# Reading the interface between an antibody Fv and an HMA domain-containing protein

The target is an HMA domain-containing protein, or possibly one domain of it: MKTILVFKTSVWGESQVRQLRPLLNQLVNKDGCWNFDLEDCDNILRVETQAVQAPSIASLLHSNGFHCEELH

The starting binder is an antibody Fv: VH: EVQLVQSGAEVKKPGESLKISCKGSGYTFTDDSIGWVRQMPGKGLEWMGIINPGSSIARYSPSFQGQVTISADKSITTAYLQWSSLKASDTAMYYCARVTYHGRYYFDYWGQGTLVTVSS VL: DIVMTQTPLSSPVTLGQPASISCRSSQSLVDLDGDNGLSWLQQRPGQPPRLLIYKASNRLSGVPDRFSGSGAGTDFTLKISRVEAEDVGVYYCMQNKRKPLTFGGGTKVEIK

A model of the two together, with the target as the first chain:
């Protein structure tokens, strides 16, 4: 059963998404997918996953210099 | 205390360049974005664009794309709005405002404004 | 782009009487956590804009309780329960749900 995780982020542009892509692919890629909606003022990241937990996504973004806050 | 202090009023002629500034203090400059807002004489507010100072990436309203450049220098906590060639129709008051992700106060602090007058 | 339509354009009000300002958006402003990306700004004569209300109904600290915001989705209202002399100015709604950020055309509140 897959879960949808949603985050507000400080990821601002396509170049930053490209920077994160290999890291997010590695973390999520087995049985999930992810996307950014940068037209949303909160710069939304969505992650569909069976196994990955929200703190792992947040830690990945934080360690790469981005703010990340899960939405509930 | 959060403050946004803008550069002083400018009187210019058409075709001249101009760069106005907005210096932030009292907060971590790279944590929040800076938006620029135009108010033409006797008119309402228009969002021009927004910059993330940490990444230096700007996003523009379609009406202002290609008309102005928004930039920031995080080492001196300053955002800029810049024209390469002013027009008389650029005569307006220009505000900067902080856009915070914290507490959802999207334009919680405003600069005092910079009046730009462009006339022959 | 999300279009913001404000009515009335001008609201002359007797001191002590209520004022009501309407703002309508061309798209829903509800975000993924159920909040509305709608703010109300006040601009007194000769001053920069000032935030009054965020998330449609939350009053910023220091804003008098005679100001209240309501509404959701596409229809929003700012009310001033008893207009005072310092309330003269232009009021703007603004959406911050999607880029580009957009403002209503403004409503001038004045004492008649």

The site includes a target loop carrying Trp12 and an acid-rich stretch from Asp37 to Asn43, along with Lys8, Ile44, His67, Glu69 and Leu71. Binder residues are marked VH or VL, and unmarked residues belong to the target. Numbering runs sequentially along each chain and follows no antibody scheme.

All structures and effects on binding here are a prediction model's presumably reasonable guesses, and none has been measured. Each candidate is made from, and compared with, the best design so far, called the parent sequence.

## The CDR1 loops

VL p.Leu32Val shortens a leucine that rests against target Ile44 and Leu71. Is binding tighter, looser or the same?

Looser, by prediction. The candidate cannot be placed reliably on the target, so there are no new contacts to read. Valine, short and branched near the backbone, may fail to reach this hydrophobic patch.

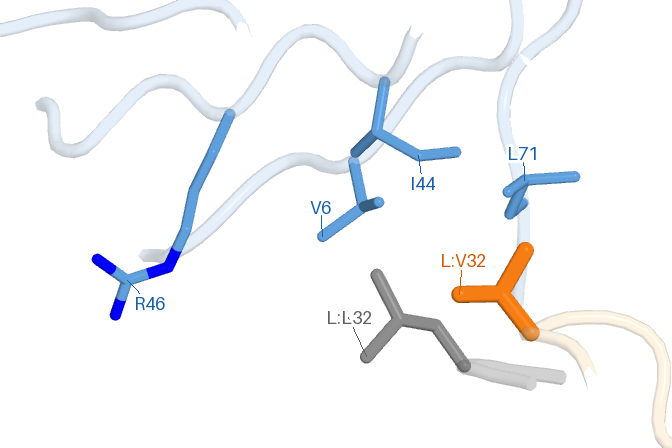
VL p.Leu32Val is shown with the old side chain in gray, the new one in orange, and target Val6, Ile44, Arg46 and Leu71 in blue. Here and below, any dashes link polar atoms that lie close in one sampled model; only those that persist from model to model count as bonds in the text.

VH p.Asp31Thr replaces an aspartate that has no steady contact with the target. Does the candidate bind less or more avidly than the parent sequence?

Less avidly, the model predicts, and its binding geometry is uncertain. The contacts do not explain this loss.

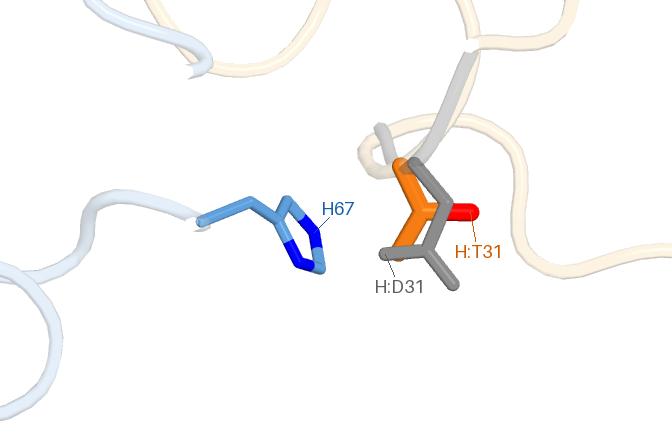
VH p.Asp31Thr is overlaid on the parent sequence's pose, with target His67.

## CDR-L3 and CDR-H2 at the target's loops

VL p.Lys99Tyr replaces a lysine that hydrogen-bonds to target Asn43 and the backbone of Leu38 and Asp40, while its own backbone pairs with that of Glu39. Is there reason to worry about binding?

No, predicted binding improves greatly, and this candidate becomes the parent sequence. VL Tyr99 keeps the backbone pairing and trades the other bonds for packing against Glu39 and Cys41. Elsewhere, VH Ile57 meets Gly13, VH His102 meets His67, and VH Arg104 no longer sits close to the like charge of Lys8. The broad ring probably fits this loop better and helps the whole Fv settle.

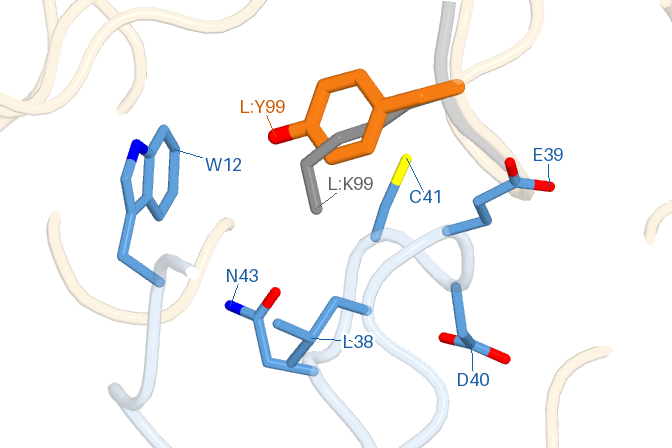
VL p.Lys99Tyr is shown with target Trp12, Leu38, Glu39, Asp40, Cys41 and Asn43.

VH p.Arg59Leu removes a CDR-H2 arginine that lies against target Trp12 and Leu38 and hydrogen-bonds to their backbones. Which word fits the binding, stronger or weaker?

Weaker is the prediction. VH Leu59 only grazes Trp12, presumably because leucine lacks both arginine's reach and its hydrogen-bond donors.

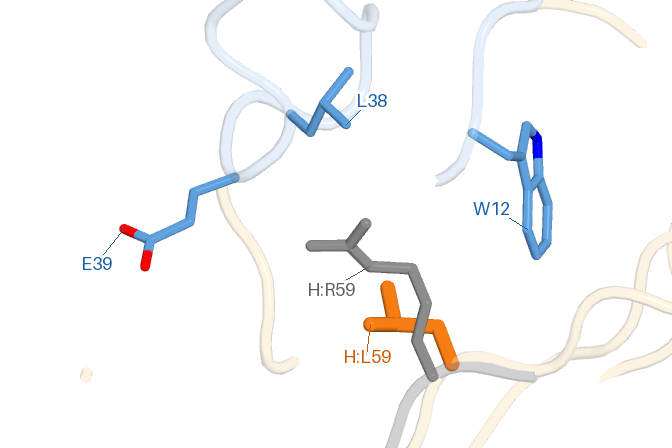
VH p.Arg59Leu is shown with target Trp12, Leu38 and Glu39.

VL p.Asn96Gly + p.Arg98Glu changes an asparagine that brushes target Cys41 and an arginine that forms salt bridges with Asp37 and Glu39 while leaning on the latter. How would you characterise the effect?

It is computed to be very unfavourable, and no dependable complex emerges. Glutamate probably repels the acids that arginine paired with, and glycine may loosen the loop, but their shares cannot be separated.

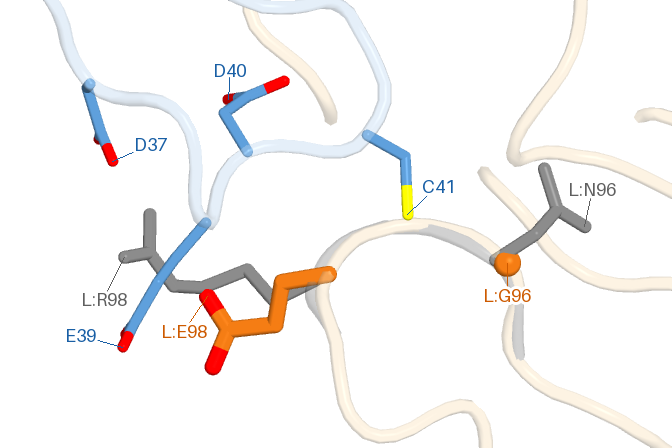
VL p.Asn96Gly + p.Arg98Glu is overlaid on the parent sequence's pose, with target Asp37, Glu39, Asp40 and Cys41.

VH p.Asn52Phe + VL p.Lys97Phe replaces an asparagine resting on target Trp12 and a lysine that has a salt bridge to Asp40 and a backbone pairing with Cys41. What is your verdict: tighter, looser or the same?

Far looser, according to the model, which finds no convincing placement. The rings may be too bulky, and phenylalanine cannot form the salt bridge, but neither edit can be blamed individually.

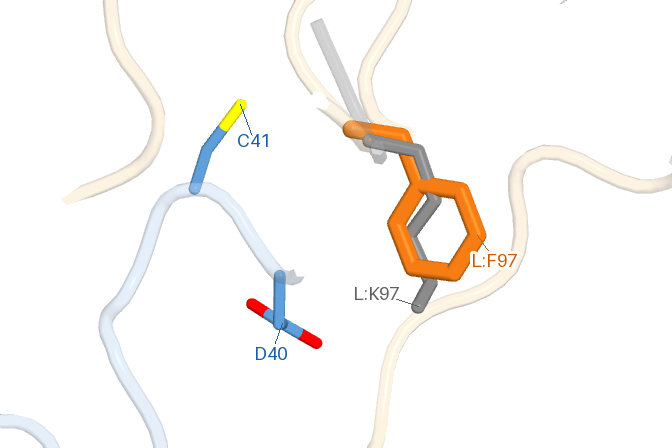
VL p.Lys97Phe is shown with target Asp40 and Cys41.

## Around Leu71, Cys41 and Trp12

VL p.Leu32Lys puts a charged side chain where leucine covers target Ile44 and Leu71. Would you expect less or more avid binding?

Predicted binding is about equally avid, and the parent sequence stays. VL Lys32 touches Leu71 but no longer Ile44. Its long hydrocarbon stem may stand in for leucine in a way that valine cannot.

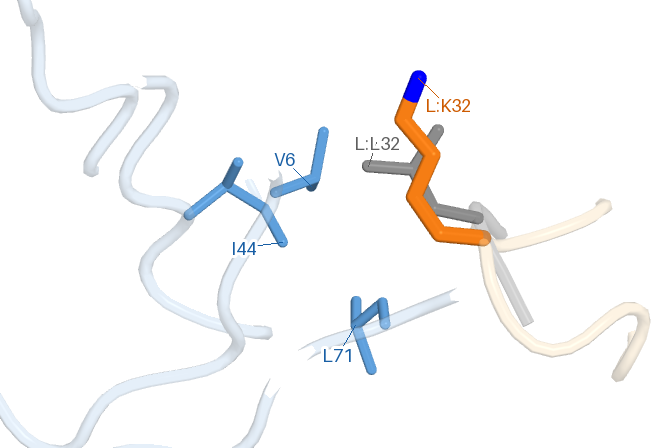
VL p.Leu32Lys is shown with target Val6, Ile44 and Leu71.

VL p.Arg98Tyr exchanges the arginine paired with target Asp37 and Glu39 for an aromatic residue. Should that be a concern?

Yes, binding is predicted to worsen. VL Tyr98 lies against Asp40, and the salt bridges are gone. VH Tyr106 gains a hydrogen bond to the Cys41 backbone, while VH Ile57 leaves Gly13. Packing seems a poor substitute for positive charge here.

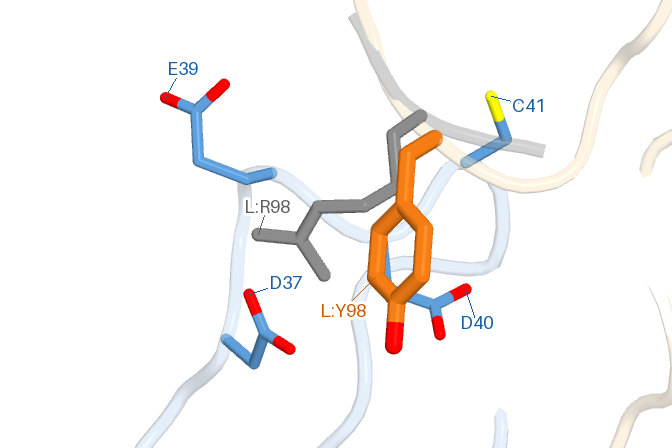
VL p.Arg98Tyr is shown with target Asp37, Glu39, Asp40 and Cys41.

VH p.Tyr106Leu alters a CDR-H3 tyrosine in only glancing contact with target Cys41. Is binding stronger or weaker?

Weaker, as modelled. VH Leu106 makes no lasting contact with the target. So small a change in contacts explains little, though the ring may support neighbouring loops.

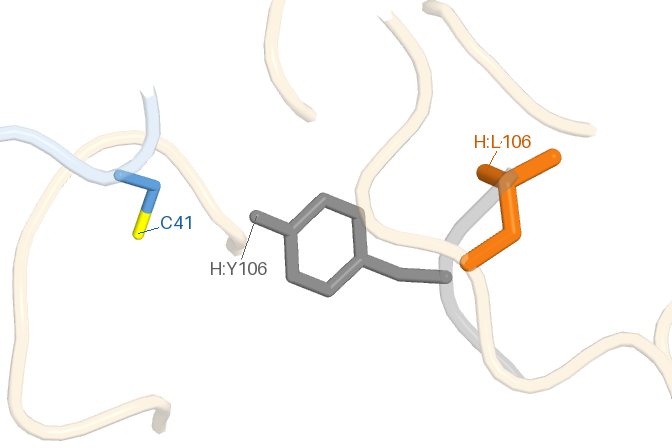
VH p.Tyr106Leu is shown with target Cys41.

VH p.Arg59Tyr puts a ring in place of the arginine that bonds to the backbone of target Trp12 and Leu38. What is the effect on binding?

The predicted effect is unfavourable. VH Tyr59 still rests on Trp12 but makes neither backbone bond. VH Tyr106 gains a bond to the Cys41 backbone, and VH His102 loses His67. As with leucine, the missing arginine hydrogen bonds are the likely cost.

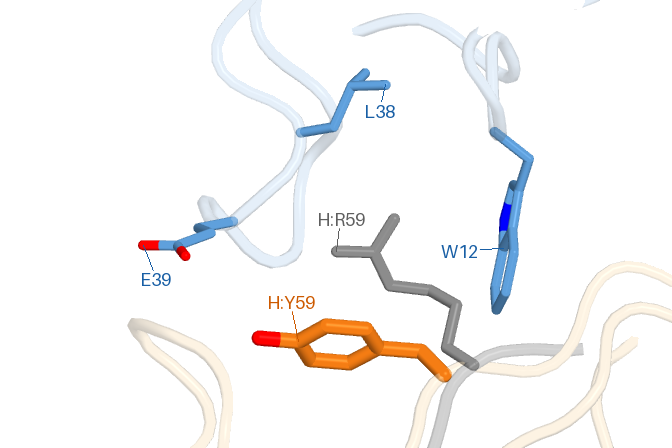
VH p.Arg59Tyr is shown with target Trp12, Leu38 and Glu39.

## CDR-L1 and the contacts around Trp12 and Glu39

VL p.Asp33Glu lengthens an acidic side chain that sits near the like charge of target Asp42. Does binding come out tighter, looser or the same?

Tighter, by prediction, and the edit joins the parent sequence. VL Glu33 forms a salt bridge with Lys8 and lies against Leu71. The extra methylene apparently brings these within reach, outweighing the nearby negative charges of Asp42 and Glu69.

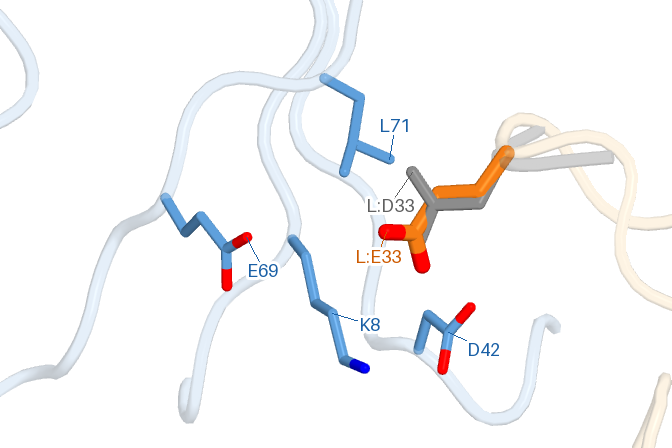
VL p.Asp33Glu is shown with target Lys8, Asp42, Glu69 and Leu71.

VH p.Arg59Asp reverses the charge of the arginine that holds target Trp12 and Leu38 and now also hydrogen-bonds to Asn43. Does this candidate bind less or more avidly?

Far less avidly, the model suggests. VH Asp59 has no steady hold on the target. Aspartate is short and cannot donate those hydrogen bonds, and its charge probably suits the acidic stretch poorly.

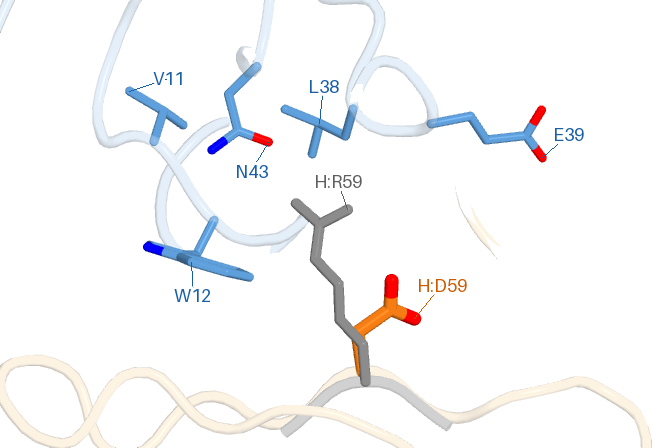
VH p.Arg59Asp is shown with target Val11, Trp12, Leu38, Glu39 and Asn43.

VL p.Leu32Met + p.Tyr99Asn changes the leucine on target Ile44 and Leu71 and the tyrosine on Glu39 and Cys41. Is there cause for concern?

Yes, binding is predicted to worsen sharply. VL Met32 shifts to Val6. VL Asn99 keeps the Glu39 contacts and adds hydrogen bonds to the backbone of Leu38 and Glu39, but leaves Cys41. The parent sequence's packing of VH Tyr101 on His67 disappears, as does a backbone hydrogen bond between VH His102 and Lys8. Lost packing plausibly outweighs the new bonds, though either edit could be responsible.

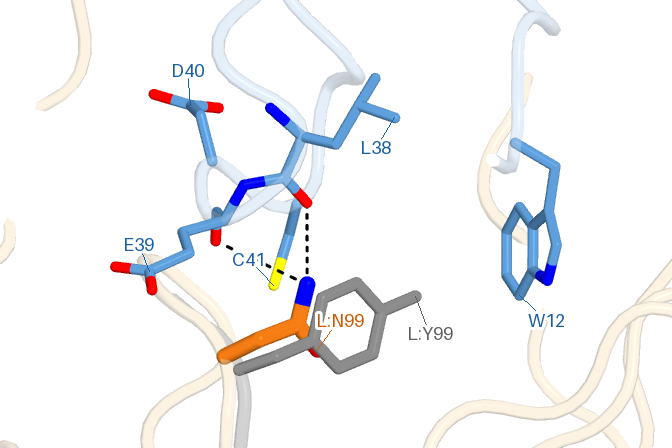
VL p.Tyr99Asn is shown with target Trp12, Leu38, Glu39, Asp40 and Cys41.

VH p.Ser33Pro + VL p.Gly37Arg replaces a CDR-H1 serine that skims target Trp12 and a CDR-L1 glycine with no settled target contact. Would you call the binding stronger or weaker?

Stronger is the prediction, and both edits are carried forward. VH Pro33 sits against Trp12 and VL Arg37 forms a salt bridge with Asp42, while VL Lys97 loses its bridge to Asp40. Added nonpolar contact, the new charge pair or both may account for the gain.

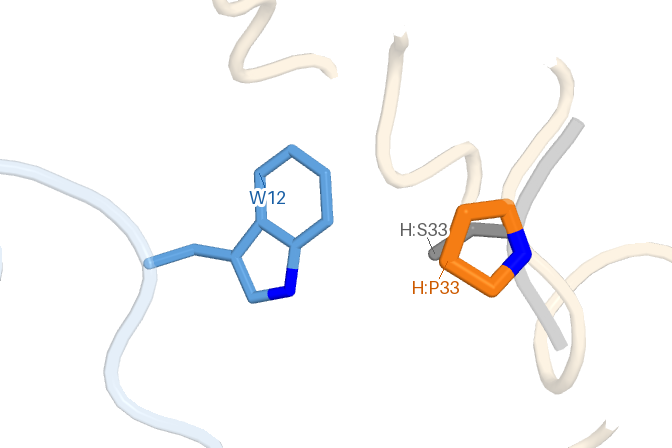
VH p.Ser33Pro is shown with target Trp12.

VL p.Glu33Asn puts a shorter, neutral residue where glutamate pairs with target Lys8 and touches Leu71, close to Asp42 and Glu69. How would you describe the effect?

It is unfavourable in the model, so the glutamate stays. VL Asn33 scarcely reaches Leu71 and has no salt bridge. Relief from the neighbouring acids apparently does not repay those losses.

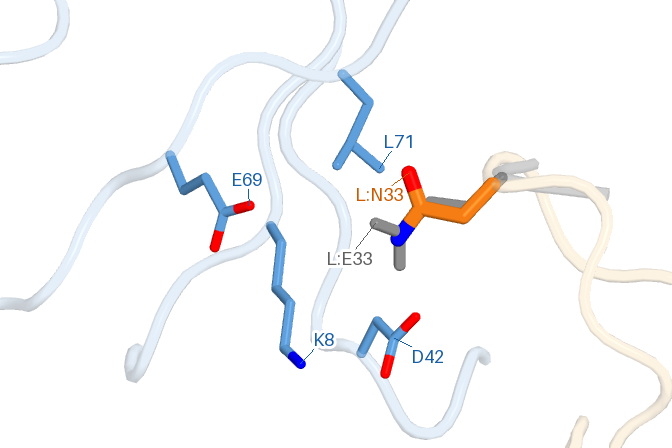
VL p.Glu33Asn is shown with target Lys8, Asp42, Glu69 and Leu71.

## The whole interface

The best design carries VH p.Ser33Pro and VL p.Asp33Glu + p.Gly37Arg + p.Lys99Tyr. It is predicted to bind far better than the starting Fv, with a confidently modelled interface.

Its sequence is: VH: EVQLVQSGAEVKKPGESLKISCKGSGYTFTDDPIGWVRQMPGKGLEWMGIINPGSSIARYSPSFQGQVTISADKSITTAYLQWSSLKASDTAMYYCARVTYHGRYYFDYWGQGTLVTVSS VL: DIVMTQTPLSSPVTLGQPASISCRSSQSLVDLEGDNRLSWLQQRPGQPPRLLIYKASNRLSGVPDRFSGSGAGTDFTLKISRVEAEDVGVYYCMQNKRYPLTFGGGTKVEIK

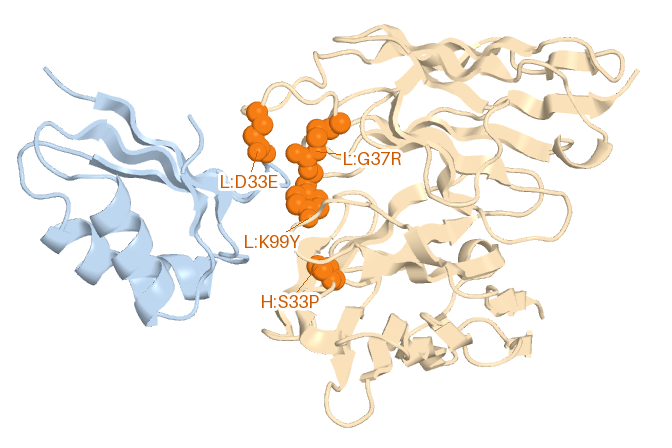
The final complex is shown with the target in pale blue, the binder in pale orange, and side chains that differ from the start as orange spheres.

Around target Trp12, the predictions favour close packing by VH Pro33, VH Ile50, VH Asn52 and VH Ile57. They also favour the long hydrogen-bond donor VH Arg59, which links Trp12 to Leu38 and Asn43.

Along the acidic stretch, they favour an aromatic ring at VL 99 against Glu39 and Cys41, and arginine at VL 98 for Asp37 and Glu39. VL Lys97 pairs with the Cys41 backbone. VL Arg37 complements Asp42, although its predicted benefit is seen only together with VH Pro33.

Near Leu71, the model prefers a side chain with enough hydrocarbon reach at VL 32, such as leucine, and an acid at VL 33 long enough to meet Lys8. VH Tyr101 and VH His102 cover His67.

The predictions argue against removing or reversing the charge at VH 59 or VL 98, shortening VL 32 or VL 33, and placing phenylalanines at VH 52 and VL 97 together. They also favour keeping VH Asp31 and VH Tyr106, even though these make little or no direct contact with the target.